Antibody Fv substitutions against a TNase-like domain protein

The target is a TNase-like domain-containing protein from Alphaproteobacteria.

Target sequence: MGRGTCVIDGDTIIVEREHIRIANIDAPEIGHPKCDAERRLGLVAKRRLAALMASGEIEISRGDPVNGRKKDRYGRTLATIYVDGIDVGETLVGEELARPWRGRREPWCN

Starting Fv, numbered sequentially along each chain: VH: QVQLVQSGAEVKKPGASVKVSCKAFGYNFTMHGMHWVRQAPGQGLEWVGWIRPKSGKTNYAQKFQGRVTMTRDTSISTAYMELSRLRSDDTAVYYCAREGKHPLVFGIWGQGTMVTVSS VL: DIQMTQSPSSVSASVGDRVTIACRASESIFGLLNWYQQRPGKAPQLLIYAARRLQSGVPSRFSGSGSGTDFTLTINSLQPEDFATYYCQQYDGSTLTFGGGTKLEIK

Computed backbone of the complex, before any changes:
Amino acid sequence: MGRGTCVIDGDTIIVEREHIRIANIDAPEIGHPKCDAERRLGLVAKRRLAALMASGEIEISRGDPVNGRKKDRYGRTLATIYVDGIDVGETLVGEELARPWRGRREPWCN
Amino acid sequence: QVQLVQSGAEVKKPGASVKVSCKAFGYNFTMHGMHWVRQAPGQGLEWVGWIRPKSGKTNYAQKFQGRVTMTRDTSISTAYMELSRLRSDDTAVYYCAREGKHPLVFGIWGQGTMVTVSS
Amino acid sequence: DIQMTQSPSSVSASVGDRVTIACRASESIFGLLNWYQQRPGKAPQLLIYAARRLQSGVPSRFSGSGSGTDFTLTINSLQPEDFATYYCQQYDGSTLTFGGGTKLEIK
Repeated sequence: MGRGTCVIDGDTIIVEREHIRIANIDAPEIGHPKCDAERRLGLVAKRRLAALMASGEIEISRGDPVNGRKKDRYGRTLATIYVDGIDVGETLVGEELARPWRGRREPWCN
Repeated sequence: QVQLVQSGAEVKKPGASVKVSCKAFGYNFTMHGMHWVRQAPGQGLEWVGWIRPKSGKTNYAQKFQGRVTMTRDTSISTAYMELSRLRSDDTAVYYCAREGKHPLVFGIWGQGTMVTVSS
Repeated sequence: DIQMTQSPSSVSASVGDRVTIACRASESIFGLLNWYQQRPGKAPQLLIYAARRLQSGVPSRFSGSGSGTDFTLTINSLQPEDFATYYCQQYDGSTLTFGGGTKLEIK
């Protein structure tokens, strides 16, 4: 991680000490996965997000795009993240490294 | 009409520098990353690096660190790659390539610029 | 660095044939792999991204598969315009690397 930006996992980043949950996606868990396949995919999603964040200028559109909420129940900022105008969440979904957020977490395991 | 048009062929001696240009048409130049990829005669493709036109931020392949400089002029939608201390194995076609909607995926390529380094 | 090995280096085939080209990564890249076509004297053109996603405008006779370290490009029912060199490229990590290419020649 460089100064000011850190990727925690496939849907969570820290920018200038602000903890951001990427509101439009759900990525596989790394810390508390339900199976080894989830952890492995979560590590790939994290690496890809880090590469995307490093590839251009970051723009943060704060608020959940569906309901306008500013923070989740854990105090993280809900936001959509763009790099050079490209929605990184949609990129991860299109690459099958994340799923669209549907209001609840869905299983990554059989 | 998205198009990348590169400068013409160059012949250089070892030790010189070359600066290749890549002019963008048909899209907002600052909204997409620009990459440089080279291909020596009869050989495969080799990534040189990228520039972010809006910020000017760059990232170079380790092999080229210290010899390559990528710049841009946003007022004329043009990216540049300068390679210094040329040697004969730098002889190649140099391509610019634009990222599409998927960063690090190159959907639009320039026509290529042949750079020949010979004594 | 993640190294990409393509095989075969060349293949001869006839119009109408089915051809499979292989690409192996030196470490797992999951599905972060592109395929490009380069016709003689032309710039490369993107065929497939994310291992299996067909780029807009690319004929459906092209397909990609694989995950992890082993990937394939398949061309069903070769057409005259498909005789070209094909390159894989990984985009996992901070650097990008290409395979050495596979030249597809008319038999």

All structures and outcomes here come from a structure prediction model, and none has been tested experimentally.

1. The first mutant is light F30L/D92P/G93A. The starting design, our initial baseline, has no reliable placement on the target, so the old residues have no assignable contacts. The mutant scores below it and is dropped. It has no reliable placement either, leaving no contacts to explain the result.

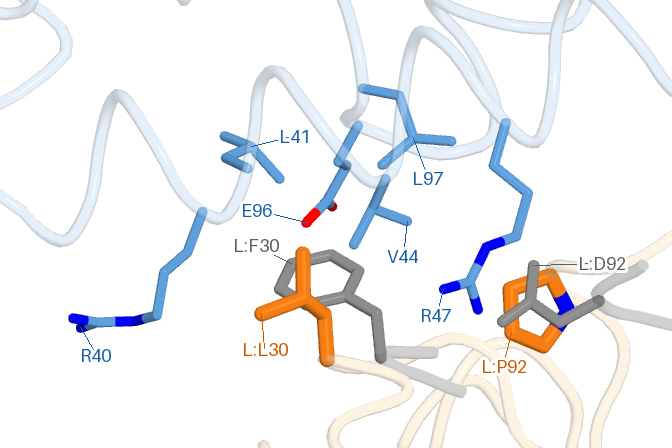
Light F30L/D92P near target L41, V44, R47 and L97, with old side chains in gray, new ones in orange and target residues in blue. Dashes in these pictures mark polar contacts in a single prediction; some don't hold up in repeat predictions, and the text doesn't count them.

2. Heavy G33S/H102T and light G31K go onto the same unplaced start. Computed binding goes up, and this becomes the baseline. A defined pose appears: heavy S33 hydrogen-bonds to the target S55 backbone and, through its own backbone, to target D84. Light K31 lies against target E96 in a salt bridge, while heavy T102 grazes target I86. The new polar contacts probably anchor both chains, though no substitution is tested alone.

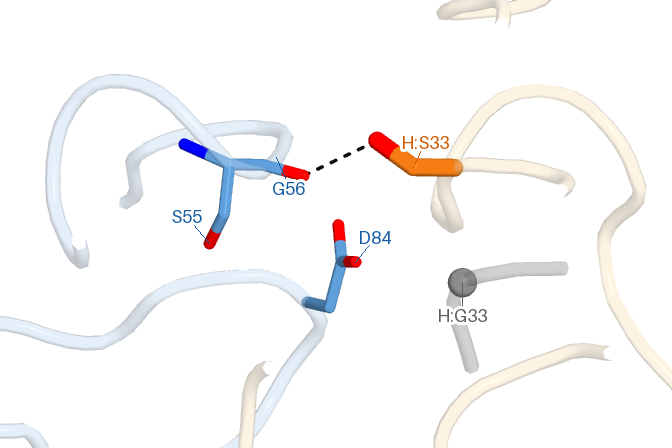
Heavy G33S with target S55, G56 and D84.

3. Heavy K101V and light F30L replace a lysine that brushes target I86 and a phenylalanine resting on target L41, V44 and L97. Predicted affinity is far lower, so the baseline stays. The mutant no longer docks convincingly. Leucine may cover that hydrophobic patch less well than a ring, but the heavy substitution could also be responsible.

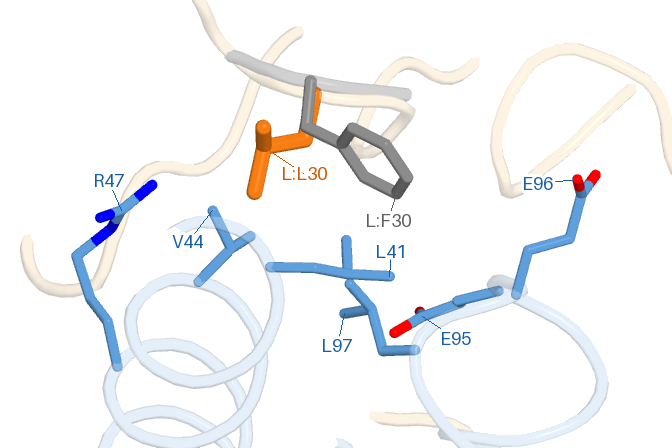
Light F30L laid onto the baseline pose, with target L41, V44 and L97.

4. Next comes heavy R52M with light K31N/A50V. Heavy R52 hydrogen-bonds to the target A54 backbone, light K31 pairs with target E96, and light A50 touches target E95. The set is predicted to destabilize the complex and is discarded. The pose becomes uncertain, plausibly because methionine cannot replace the arginine's hydrogen bond and asparagine cannot form a salt bridge.

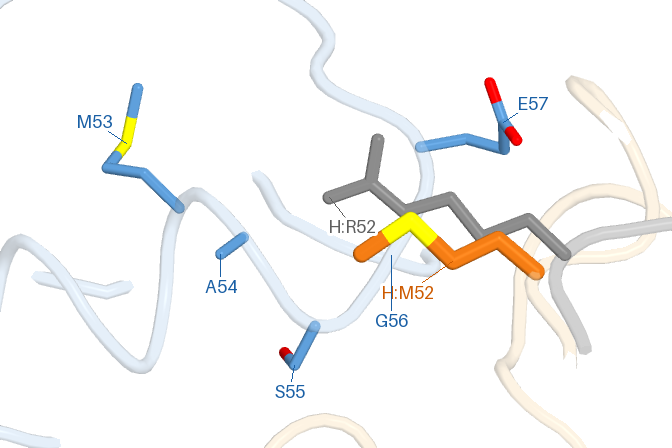
Heavy R52M laid onto the baseline pose, with target A54, G56 and E57.

5. Heavy R52S and light F30Y/D92L alter, respectively, the bond to target A54, the ring on the hydrophobic patch and a salt bridge to target R47. Computed binding goes up sharply, and all three are carried forward. Heavy S52 hydrogen-bonds to target E57, light Y30 keeps the patch while bonding to the target E95 backbone, and light L92 lies along target R47 and R48. Heavy W50 now settles on target A54 and G56, perhaps given room by the smaller serine. These gains apparently outweigh some lost contacts with target S55 and E96.

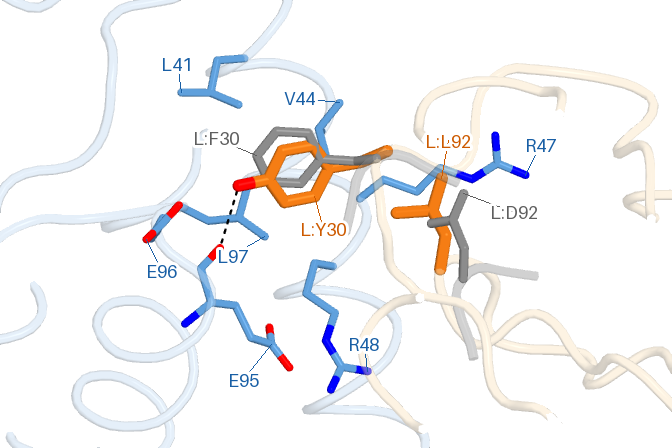
Light F30Y/D92L with target L41, V44, R47, R48, E95 and L97.

6. In heavy S52D with light K31A/Y91I, the outgoing residues engage target E57, E96 and R48, respectively. The mutant is inferior by the score and is not kept. It adopts a different pose, in which heavy D52 and light I91 have no lasting contacts and light A31 touches target E96 without a charge pair. Aspartate is probably also a poor neighbor for acidic target E57.

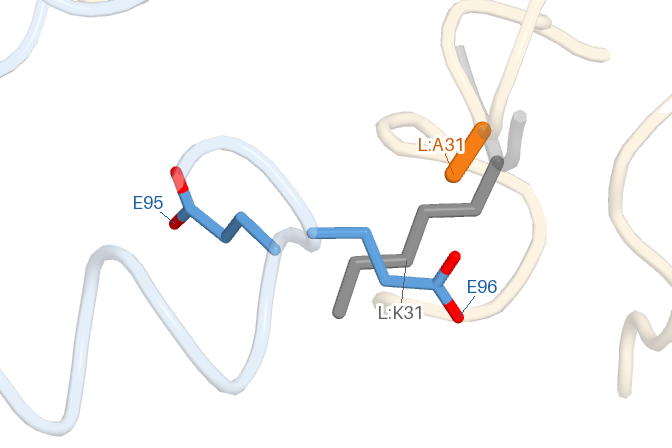
Light K31A with target E95 and E96, the baseline laid onto the mutant's pose.

7. Heavy K57N is combined with light K31A/R53T. Light K31 holds the salt bridge to target E96, whereas heavy K57 and light R53 only skim target E57 and G94. Predicted affinity is lower, and the baseline stands. Light A31 contacts target E95 and E96, but the other new residues find no steady partner. The pose shifts, costing heavy S33 and W50 their hydrogen bonds. Those losses may matter, since light R52 picks up a salt bridge to target E96 without rescuing the mutant.

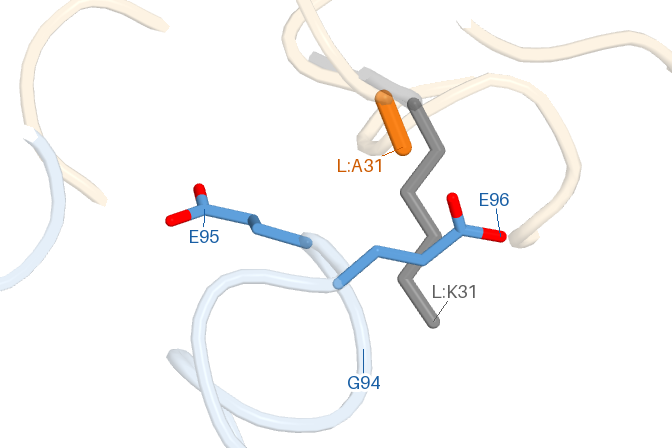
Light K31A with target G94, E95 and E96, the baseline laid onto the mutant's pose.

8. Heavy P103N and light Y30N change two rings. The proline sits on target L52 and I86, its backbone bonding to target R48, and the tyrosine covers target L41, V44 and L97. This mutant scores far below the baseline and is dropped. Heavy N103 merely grazes target E95. Light N30 keeps the bond to the target E95 backbone but, within the patch, reaches only L97. Lost hydrophobic packing is the likely cost.

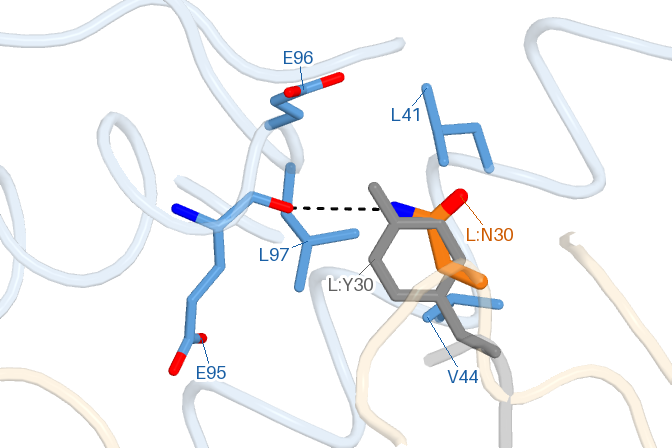
Light Y30N with target L41, V44, E95 and L97.

9. Heavy E99A and light G93D replace a glutamate lying near target D84 and a glycine in marginal contact with target R47 and A51. The pair is predicted to stabilize the complex and joins the baseline. Light D93 forms a salt bridge with target R47, heavy A99 makes no steady contact, and heavy P103 now also reaches target V83. Relieving a repulsion and adding an attraction could each contribute.

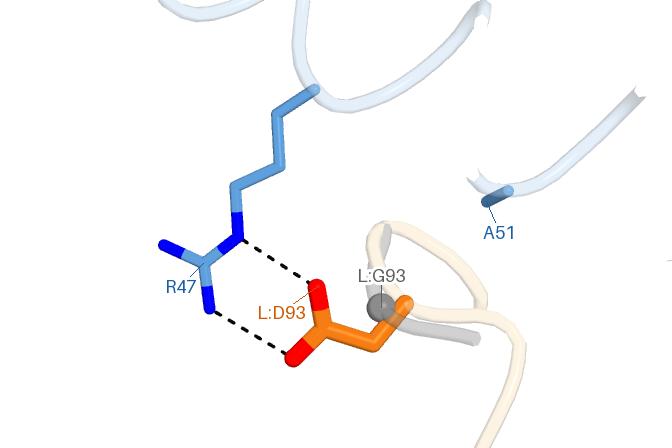
Light G93D with target R47 and A51.

10. The next mutant is heavy W50T/P103W with light E27Y. Heavy W50 spans target A54 to G56, heavy P103 nestles against target L52, V83 and I86, and light E27 pairs with target R47. Computed binding goes down, so nothing is kept. In a shifted pose, heavy T50 loses contact, heavy W103 only brushes target G94 and E95, and light Y27 trades a salt bridge for packing. Tryptophan may be too large for the proline's site, and threonine too small to cover the target loop.

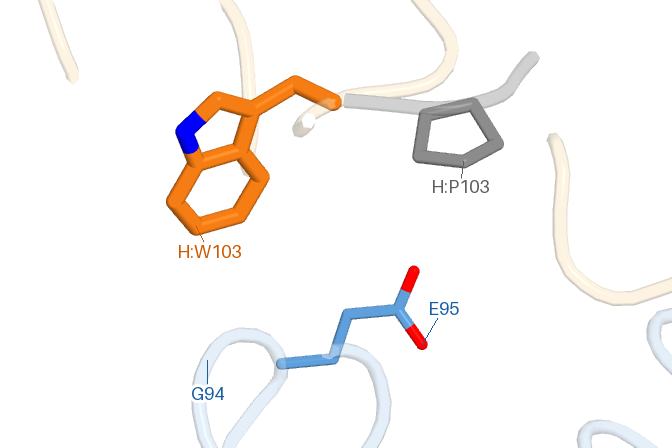
Heavy P103W with target G94 and E95, the baseline laid onto the mutant's pose.

11. Heavy W50F/L104Y comes with light S94R. Heavy W50 bonds to the target A54 backbone, heavy L104 touches target S55, and light S94 meets target A51 and A54. Predicted affinity is much lower, leaving the baseline unchanged. Heavy F50 retains only target S55, heavy Y104 makes glancing contacts, and light R94 keeps the serine's partners. Phenylalanine lacks the indole NH donor, which may explain part of the drop, alongside lost bonds from heavy S33 to target D84 and heavy S52 to target E57.

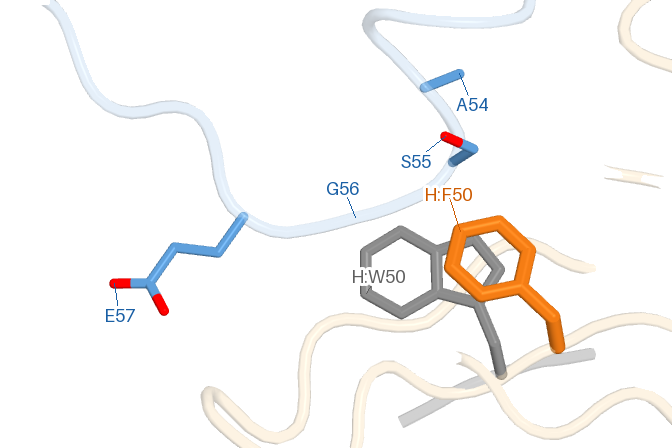
Heavy W50F with target A54, S55, G56 and E57.

12. Light Y30V/K31R changes the tyrosine that covers the patch and bonds to the backbone of target E95 and E96, plus the lysine paired with E96. The mutant scores below the baseline and is set aside. Light R31 preserves the salt bridge, but light V30 reaches only target V44. The missing tyrosine is therefore the likelier cause, although this mutant does not isolate it.

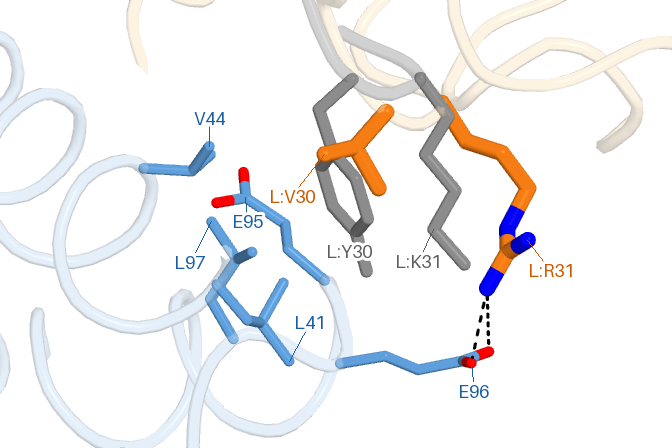
Light Y30V/K31R with target L41, V44, E95, E96 and L97.

13. Heavy S33K/S52Y and light L32F replace the serines bonded to target D84 and E57 and a leucine against target R48 and E95. Computed binding goes down steeply, and the mutant is rejected. Heavy K33 makes a salt bridge with target D84, heavy Y52 leans on that same residue, and light F32 adds target L97. However, heavy W50 loses its hold on target A54 and G56, suggesting that bulkier neighbors crowd it away.

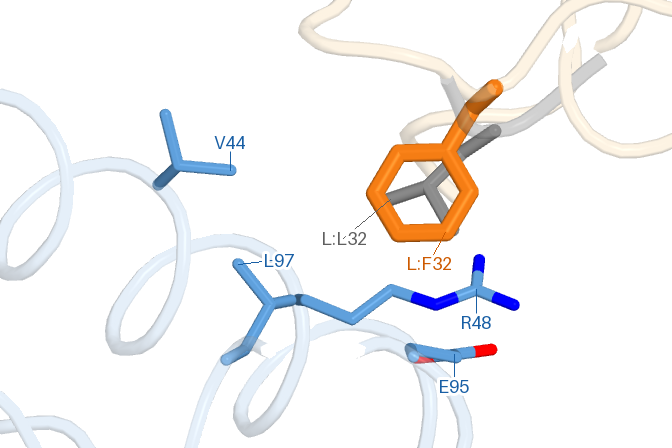
Light L32F with target V44, R48, E95 and L97.

14. Heavy M31H/P103N is tried with light L92M. Heavy M31 skims target D84, heavy P103 sits in its hydrophobic site, and light L92 lies on target R47. The result is far inferior by the score and is dropped. Heavy H31 still skims target D84 and light M92 adds target V44, but heavy N103 has no steady partner, and heavy S33 and S52 each lose a hydrogen bond. As in mutant 8, a polar amide seems ill suited to the proline's site.

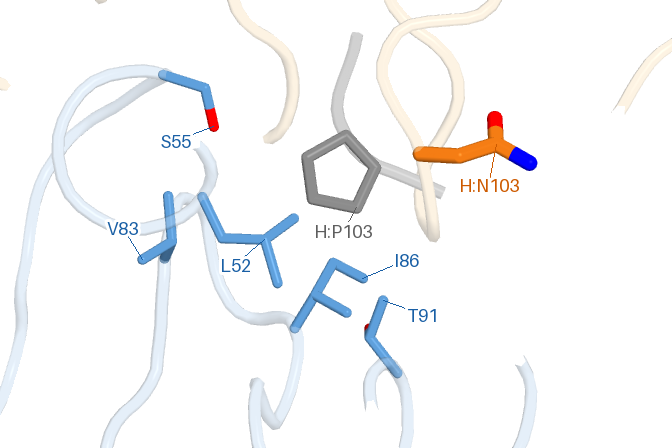
Heavy P103N with target L52, V83 and I86.

15. Heavy S52Y/G100Y and light E27V replace a serine bonded to target E57, a glycine grazing target I86 and a glutamate paired with target R47. Predicted affinity is lower, and the baseline holds. Heavy Y52 rests on target E57 and D84 without the hydrogen bond, while heavy Y100 and light V27 make no lasting contact. The added bulk probably fails to repay the lost polar interactions.

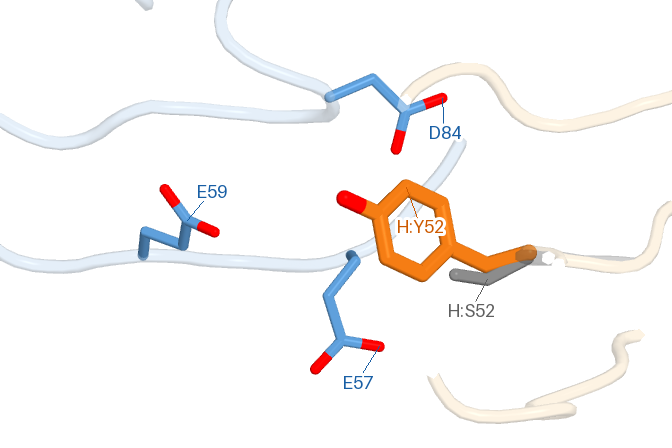
Heavy S52Y with target E57, E59 and D84.

The best design is mutant 9, which carries heavy G33S/R52S/E99A/H102T and light F30Y/G31K/D92L/G93D. It scores far above the start and has a confidently predicted interface.

Final sequence: VH: QVQLVQSGAEVKKPGASVKVSCKAFGYNFTMHSMHWVRQAPGQGLEWVGWISPKSGKTNYAQKFQGRVTMTRDTSISTAYMELSRLRSDDTAVYYCARAGKTPLVFGIWGQGTMVTVSS VL: DIQMTQSPSSVSASVGDRVTIACRASESIYKLLNWYQQRPGKAPQLLIYAARRLQSGVPSRFSGSGSGTDFTLTINSLQPEDFATYYCQQYLDSTLTFGGGTKLEIK

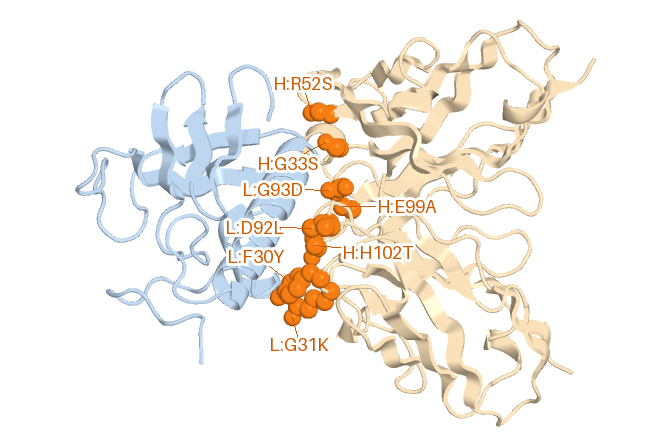
The whole final complex, with the target in pale blue, the binder in pale orange and side chains that differ from the start as orange spheres.

Because substitutions always come in groups, the preferences at single positions are inferences. The predictions favor covering two hydrophobic sites: target L41, V44 and L97 with an aromatic ring at light 30, preferably tyrosine, and target L52, V83 and I86 with a compact proline at heavy 103. They also favor tryptophan at heavy 50 on target A54 to G56, with small hydrogen-bonding serines at heavy 33 and 52 facing target D84 and E57.

For charge, the predictions favor acids at light 27 and 93 around target R47, a basic residue at light 31 for target E96, and a neutral one at heavy 99 near target D84. Light L32, Y91 and L92 supply packing along target R47 and R48. By the same predictions, avoid bulk at heavy 33 and 52, an acid at heavy 52, smaller side chains at heavy 50 or light 30, and polar or oversized replacements for heavy P103.